Designing a minibinder against a Thermoplasmatales nucleotidyl transferase domain protein

The target is a polymerase nucleotidyl transferase domain-containing protein from unclassified Thermoplasmatales, possibly just one domain of it: MDIFLENDLKRLRYLKNYEKVAESVKAICLKHDSKARVILFGSVLRGNWTGDSDIDLLVILQAPAAKDRITVDVWRKIEAPVEIHFSSEEMFKNWYMKFLDVYSEI

The starting design is an 89-residue minibinder: SSVTVTIELDGDIAYVTLTNSKGEEVKLKFEIDKDESDGVIHYRFDGNTDNPDYKIELAVPKDNGEVGLMIEHKGKKYRFLEKDVKLIQ

Predicted starting complex, target first:
Amino acid sequence: MDIFLENDLKRLRYLKNYEKVAESVKAICLKHDSKARVILFGSVLRGNWTGDSDIDLLVILQAPAAKDRITVDVWRKIEAPVEIHFSSEEMFKNWYMKFLDVYSEI
Amino acid sequence: SSVTVTIELDGDIAYVTLTNSKGEEVKLKFEIDKDESDGVIHYRFDGNTDNPDYKIELAVPKDNGEVGLMIEHKGKKYRFLEKDVKLIQ
């Protein structure tokens, strides 16, 4: 018995529609940090994703205390397979910008 | 048409029932590990030899009753809308 069969089918639809998912996540982030930035990267952007892939999002916060509330809201409002990585502006500039080959700001 | 999840917290034990749209059920039992950060209680249900393929995280903000749930099964993460999760304490 595959208890999650219907969820797996929805997962594929979300992966195909990843830009709208990313926009929904950004809306949640902005409610808790009005200056939050959201960067899409990973396999969905490169086009080499599978049914097991996540939608990788880097969330750049000015208010690091917003992290837990954003996480709760994403978990209860976003059914899509997102993977969220939190960062400061400094970490993005000094680390992520040097190692991300393809990314798109939402 | 997604799986709905009922979670009952009883002391240090969590009882979890997964129900799909066909009425098929999976019933799980876990020991609870929890901590709190920034007004959110994070419950983790994993490491159980009876349910080795499941890891569950439940996030409960102390200032409202709306919870967040993530279930990992065989390495794949599943999210659930708030309407599909019922918490019993």

The site spans two helical regions of the target and their neighboring loops. One presents Ile3 and Phe4 beside Asn7, Asp8 and Arg11. The other presents Val72 and Trp75 among the charged Asp68, Arg69 and Arg76, then leads toward a strand bearing Glu83. All structures and binding effects here are computed estimates, untested by experiment. Each round mutates the parent sequence, the best design so far, and is judged against it.

1. What happens with lysine in place of the binder's Ser2 and valine in place of Arg79? The pair ranks far worse, and the binder docks differently. Position 2 loses its hydrogen bond to the target's Lys10. Val79 meets the target's Phe99, whereas the arginine lay against Glu79 and bonded to the Val82 backbone. Neither mutation can be blamed alone.

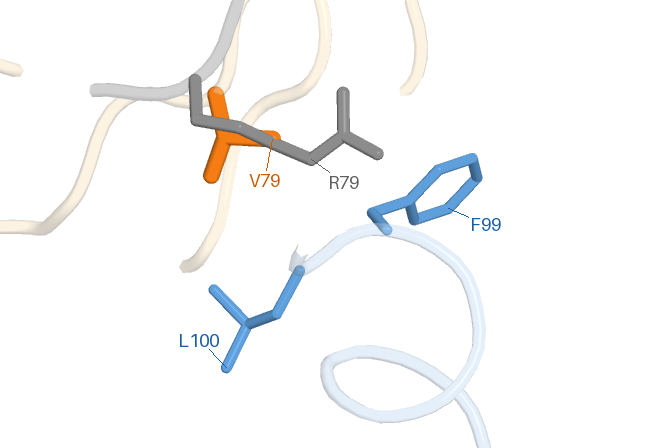
Valine in place of Arg79 near the target's Phe99 and Leu100, with the old binder laid onto the new pose, the old side chain gray, the new one orange and target residues blue. Throughout, dashed lines are the polar contacts of just the one model drawn; the text goes by what most predictions agree on, which may be fewer bonds.

2. How does the binder fare with phenylalanine in place of Val3 and lysine in place of Glu57? It comes out behind in the prediction. Phe3 still touches the target's Ile3, Phe4 and Asn7 but lacks the backbone hydrogen bond to Asn7, while Lys57 stays against the target's Trp75. The binder's Leu18 loses Ile3 and Phe4, so the new ring may crowd this patch.

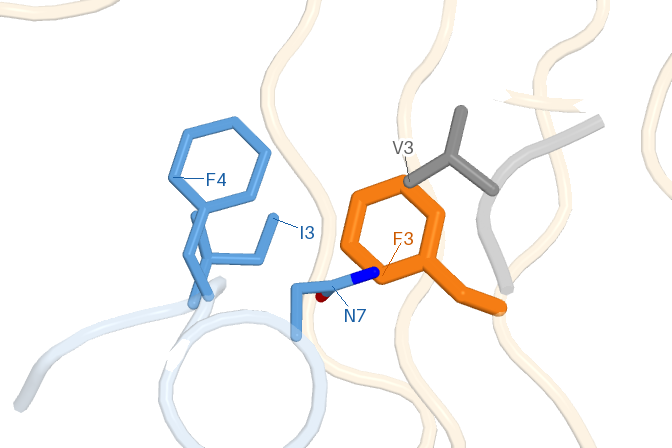
Phenylalanine in place of Val3, beside the target's Ile3, Phe4 and Asn7.

3. What about tyrosine in place of the binder's Asp63 and aspartate in place of Lys76? Together they are predicted to impair binding. Tyr63 rests against the target's Arg69 but cannot keep the salt bridge, an attraction between opposite charges. Lys76 bridged the target's Asp8 and Asp52, whereas aspartate, which shares their charge, finds no lasting partner. Either loss could matter.

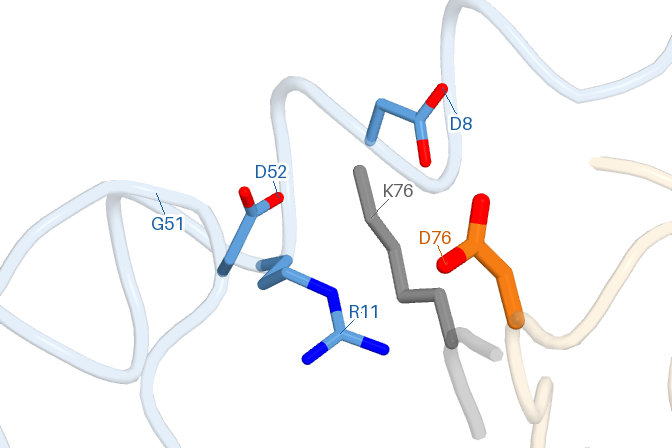
Aspartate in place of Lys76, with the target's Asp8, Arg11, Gly51 and Asp52.

4. What is the effect of tyrosine in place of the binder's Lys77? The design ranks worse. The backbone at this strand position still bonds to the target's Arg11, but the salt bridge to Glu83 goes, and the binder's neighboring Lys76 slips off Arg11. Lysine's charge or flexibility may suit this polar spot better than a ring.

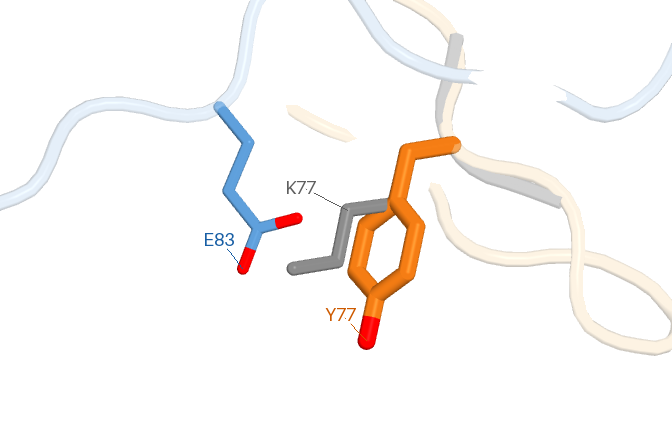
Tyrosine in place of Lys77, near the target's Glu83.

5. Does glutamine in place of the binder's Asn20 make a difference? The prediction is essentially unchanged, so the parent sequence stays. The longer amide keeps touching the target's Ile3 and adds a hydrogen bond to its backbone. Meanwhile the binder's Leu18 loses Ile3 and its Ser21 loses a bond to the target's Glu6, which may cancel the gain.

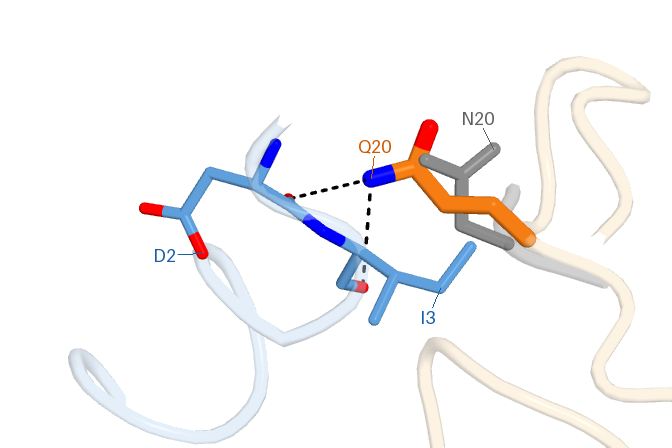
Glutamine in place of Asn20, beside the target's Asp2 and Ile3.

6. And serine in place of the binder's Asp38, with glutamate in place of Leu69? The pair ranks about level with the parent sequence and is not kept. Serine removes a negative charge close to the target's Asp68 but hardly reaches that residue. Position 69 only grazes the target's Trp75 before and after. Relieving a likely repulsion brings no net gain here.

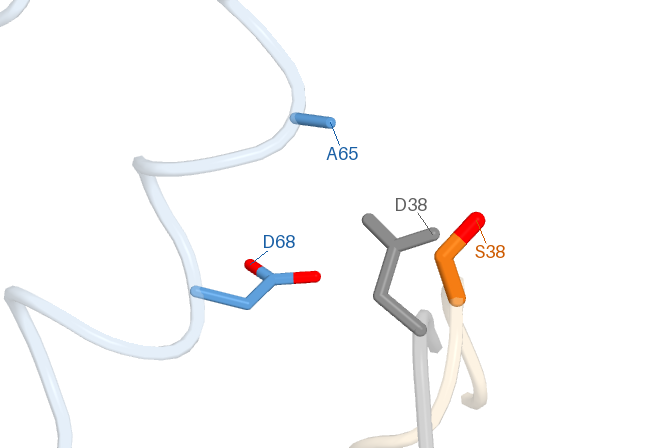
Serine in place of Asp38, near the target's Ala65 and Asp68.

7. How does glutamine in place of the binder's Leu81 compare? It is predicted to destabilize the complex greatly. This loop leucine lay against the target's Lys77 and Glu79, and glutamine trades that fit for a hydrogen bond to the Lys77 backbone. The binder's Met70 also loses the target's Trp75. Even charged residues have greasy carbon stems, which leucine probably covers better.

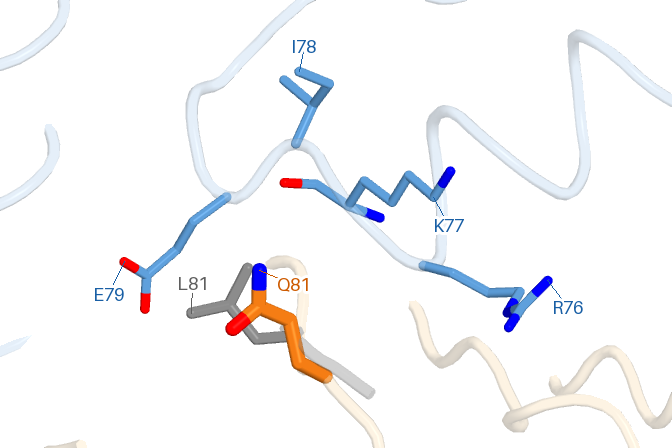
Glutamine in place of Leu81, along the target's Arg76, Lys77, Ile78 and Glu79.

8. What follows from tyrosine in place of the binder's Met70 and tryptophan in place of Tyr78? By the model, binding becomes much less likely. Tyr70 still meets the target's Trp75. Trp78 keeps the target's Phe4, Asn7 and Asp8 and reaches Arg11, but gives up the hydrogen bond to Asp8. That loss or the added bulk at either position could be responsible.

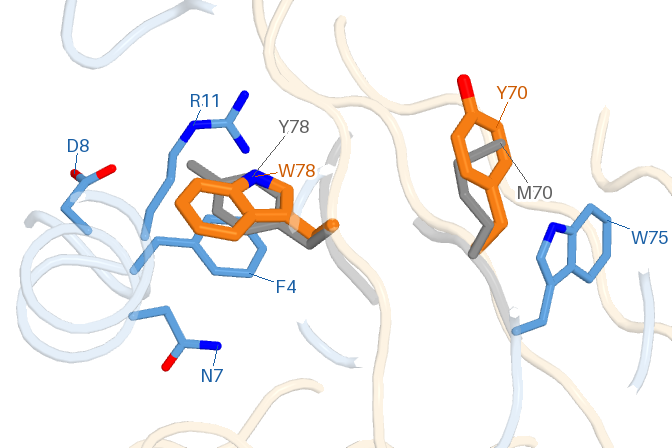
Tryptophan in place of Tyr78 and tyrosine in place of Met70, with the target's Phe4, Asn7, Asp8, Arg11 and Trp75.

9. What does phenylalanine in place of the binder's Leu18 do? It falls far behind in the prediction, and the binder has no reliable placement. Leucine reached from its strand to the target's Ile3 and Phe4. A rigid, larger ring may not fit there, though the uncertain structure cannot show why.

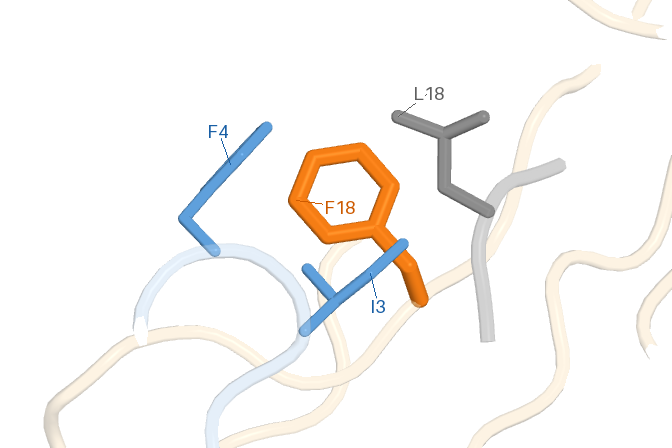
Phenylalanine in place of Leu18, with the target's Ile3 and Phe4.

10. How about tyrosine in place of the binder's Glu66? This mutation is predicted to improve binding and enters the parent sequence. Glutamate both touched the target's Arg76 and formed a salt bridge with it, while tyrosine keeps only the close contact. An aromatic face can sit favorably against arginine's flat, charged tip, which may outweigh the lost bridge.

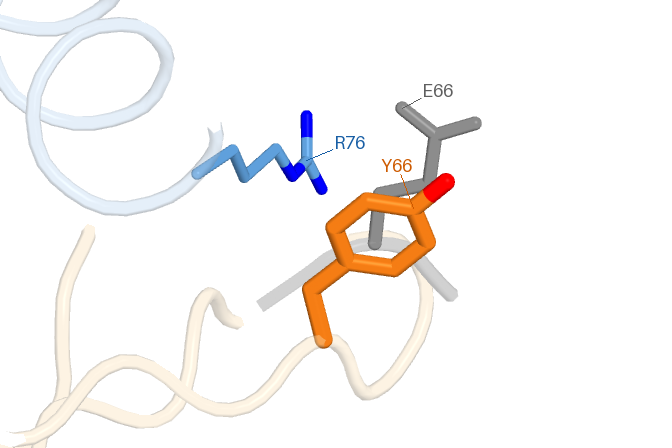
Tyrosine in place of Glu66, beside the target's Arg76.

11. With Tyr66 carried forward, what comes of tyrosine in place of both the binder's Val26 and its Gly39? The design ranks worse. Tyr26 touches the target's Ile3 as valine did, while Tyr39 holds no stable contact where glycine brushed Asp68. The binder's Leu18, Asn20 and Glu24 lose the target's Phe4, Ile3 and Met1 respectively, suggesting that extra bulk disturbs this end.

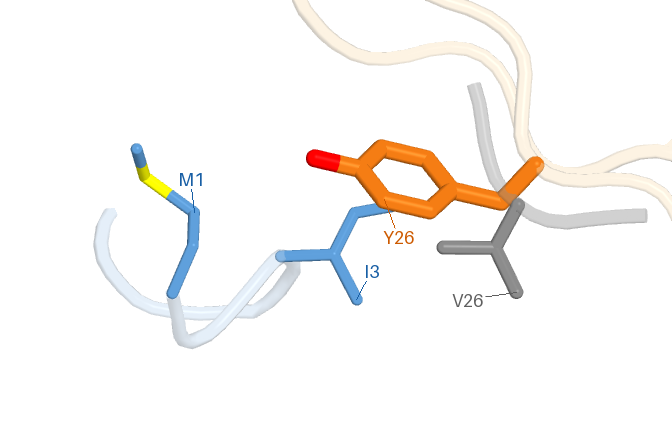
Tyrosine in place of Val26 near the target's Met1 and Ile3, with the old binder laid onto the new pose.

12. Does lysine in place of the binder's Ser37 change anything? It is predicted to impair binding. Serine bonded to the target's Asp68 in the starting design, but has no consistent contact in the present parent sequence, and lysine finds none either. The binder's Tyr78 loses touch with the target's Arg11, yet the contacts offer no clear explanation.

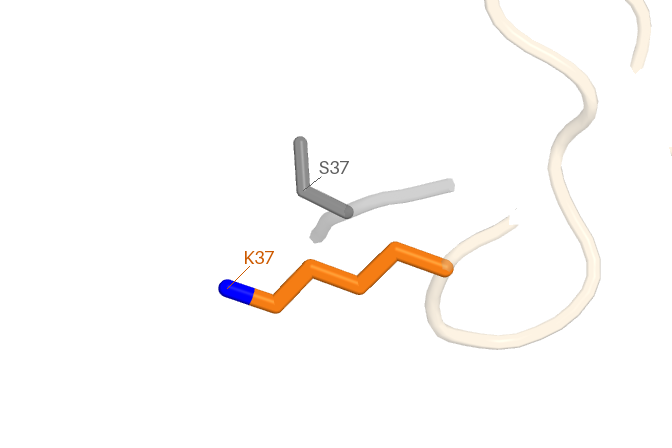
Lysine in place of Ser37, with the old binder laid onto the new pose and no target residue near enough to draw.

13. What happens with leucine in place of both the binder's Glu25 and its Lys77? The pair ranks far worse. Position 25 still only skims the target's Met1 and Ile3, and position 77 keeps its backbone bond to Arg11. Lys77 has no steady bridge to the target's Glu83 in this parent sequence, so the contacts leave the drop unexplained.

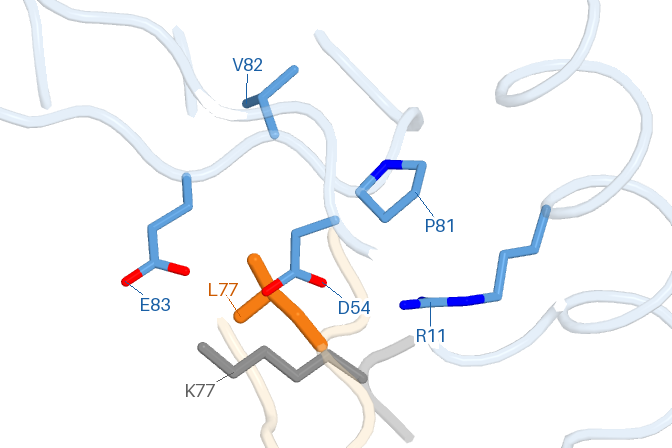
Leucine in place of Lys77, with the target's Arg11, Asp54 and Glu83.

14. How does asparagine in place of the binder's Tyr66 fare? By the model, it is less likely to bind. A backbone hydrogen bond to the target's Arg76 replaces the ring's contact, and the binder's Met70 loses the target's Trp75. This supports the idea that a broad side chain against Arg76 is worth more than a small polar one.

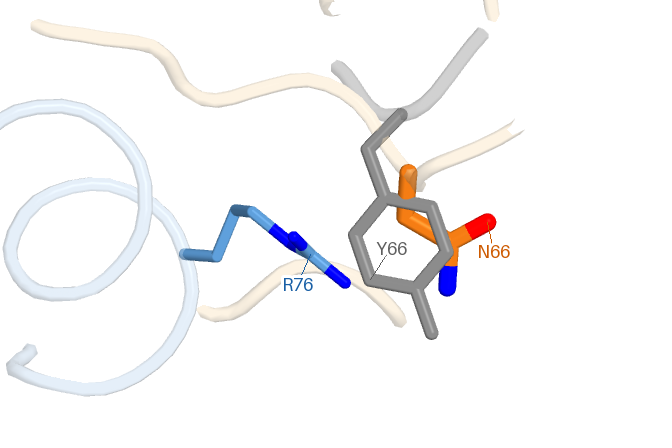
Asparagine in place of Tyr66, beside the target's Arg76.

15. What about proline in place of the binder's Arg79? It comes out ahead in the prediction and is carried forward. The hydrogen bond to the target's Val82 backbone disappears, but proline nestles against Glu79 and Ala80. Farther off, the binder's Ser37 and Val40 engage the target's Asp68. Proline's ring may fit this loop and stiffen the binder's backbone, something valine in round 1 could not do in the same way.

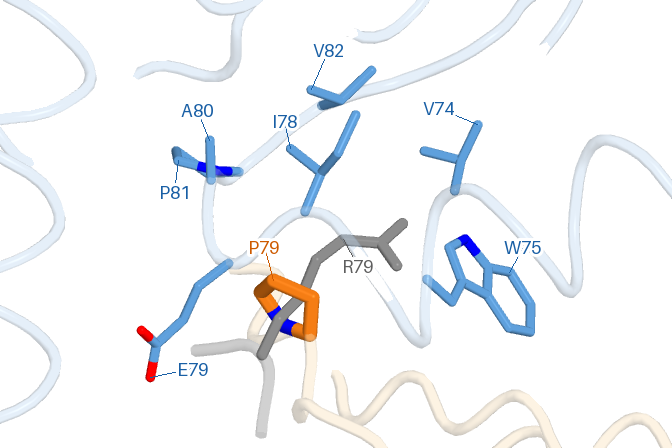
Proline in place of Arg79, with the target's Trp75, Glu79, Ala80 and Val82.

16. What results from aspartate in place of the binder's Pro61 and arginine in place of Tyr78? The pair is predicted to stabilize the complex, and both join the parent sequence. Position 61 exchanges contact with the target's Val72 for a salt bridge to Arg69. Arg78 lets go of the target's Asn7 and Arg11 but keeps Phe4, and turns the hydrogen bond with Asp8 into a salt bridge. Both match a nearby charge, though their separate contributions are unknown.

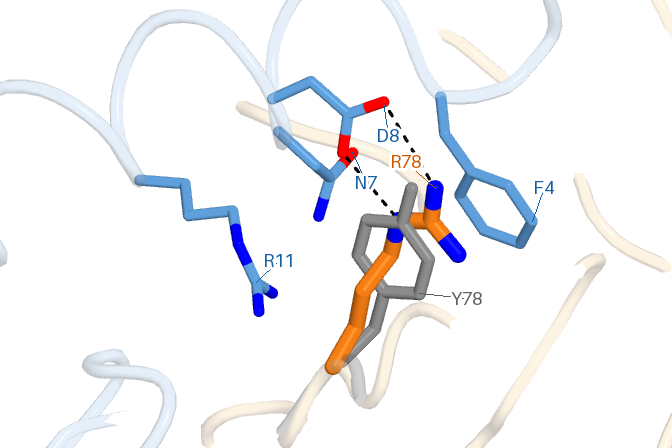
Arginine in place of Tyr78, with the target's Phe4, Asn7, Asp8 and Arg11.

17. How does the binder do with glutamate in place of both Tyr66 and Met70? It ranks worse. Glu66 restores the salt bridge to the target's Arg76 but sits near the like-charged Asp73. Glu70 still touches the target's Trp75 and adds a hydrogen bond to it. Repulsion and a charge against a greasy ring are both plausible costs.

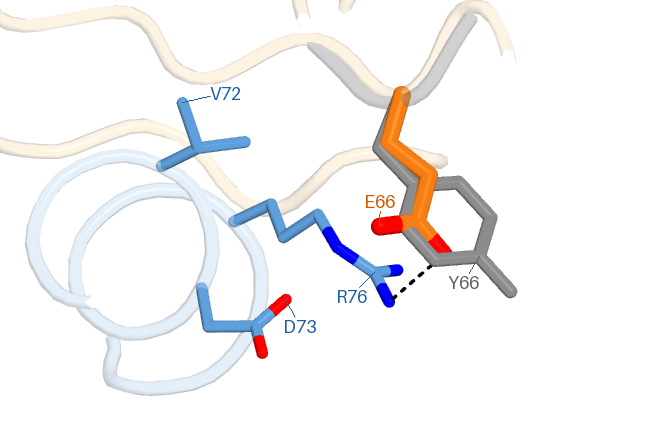
Glutamate in place of Tyr66, with the target's Val72, Asp73 and Arg76.

The best design comes from round 16 and carries Asp61, Tyr66, Arg78 and Pro79. It ranks far better than the start, with a confidently predicted interface: SSVTVTIELDGDIAYVTLTNSKGEEVKLKFEIDKDESDGVIHYRFDGNTDNPDYKIELAVDKDNGYVGLMIEHKGKKRPFLEKDVKLIQ

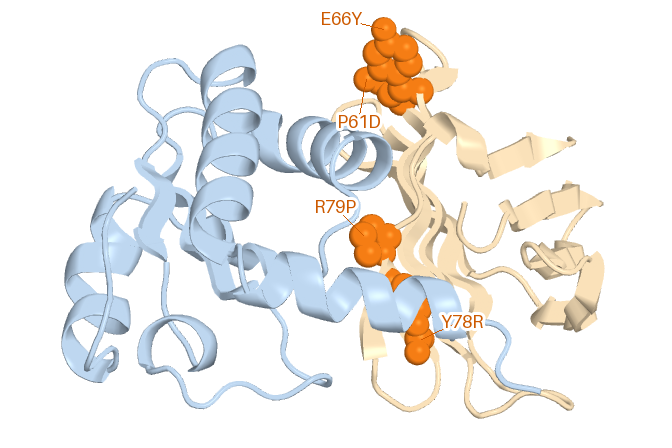
The final complex, with the target pale blue, the binder pale orange and side chains that differ from the start as orange spheres.

The predictions favor a binder that covers the target's exposed nonpolar surfaces and matches the charges around them. At the target's Ile3 and Phe4, they favor the modest bulk of the binder's Leu18, and perhaps Val3 and Val26, over aromatic rings. Along the second helix and its loop, they favor the binder's Tyr66 against Arg76, Pro79 against Glu79 and Ala80, and Leu81 against Lys77 and Glu79. The binder's Met70 remains against the target's Trp75, though it is never varied alone.

For charge, the favored pattern sets the binder's Asp61 and Asp63 at the target's Arg69, and its Lys76 and Arg78 at Asp8, with Lys76 also reaching Asp52. That evidence comes from paired mutations, while a single mutation supports keeping the binder's Lys77. The predictions discourage crowding the patch at the target's Ile3 and Phe4, and trading a well-fitted ring or leucine for a polar side chain just to gain a hydrogen bond.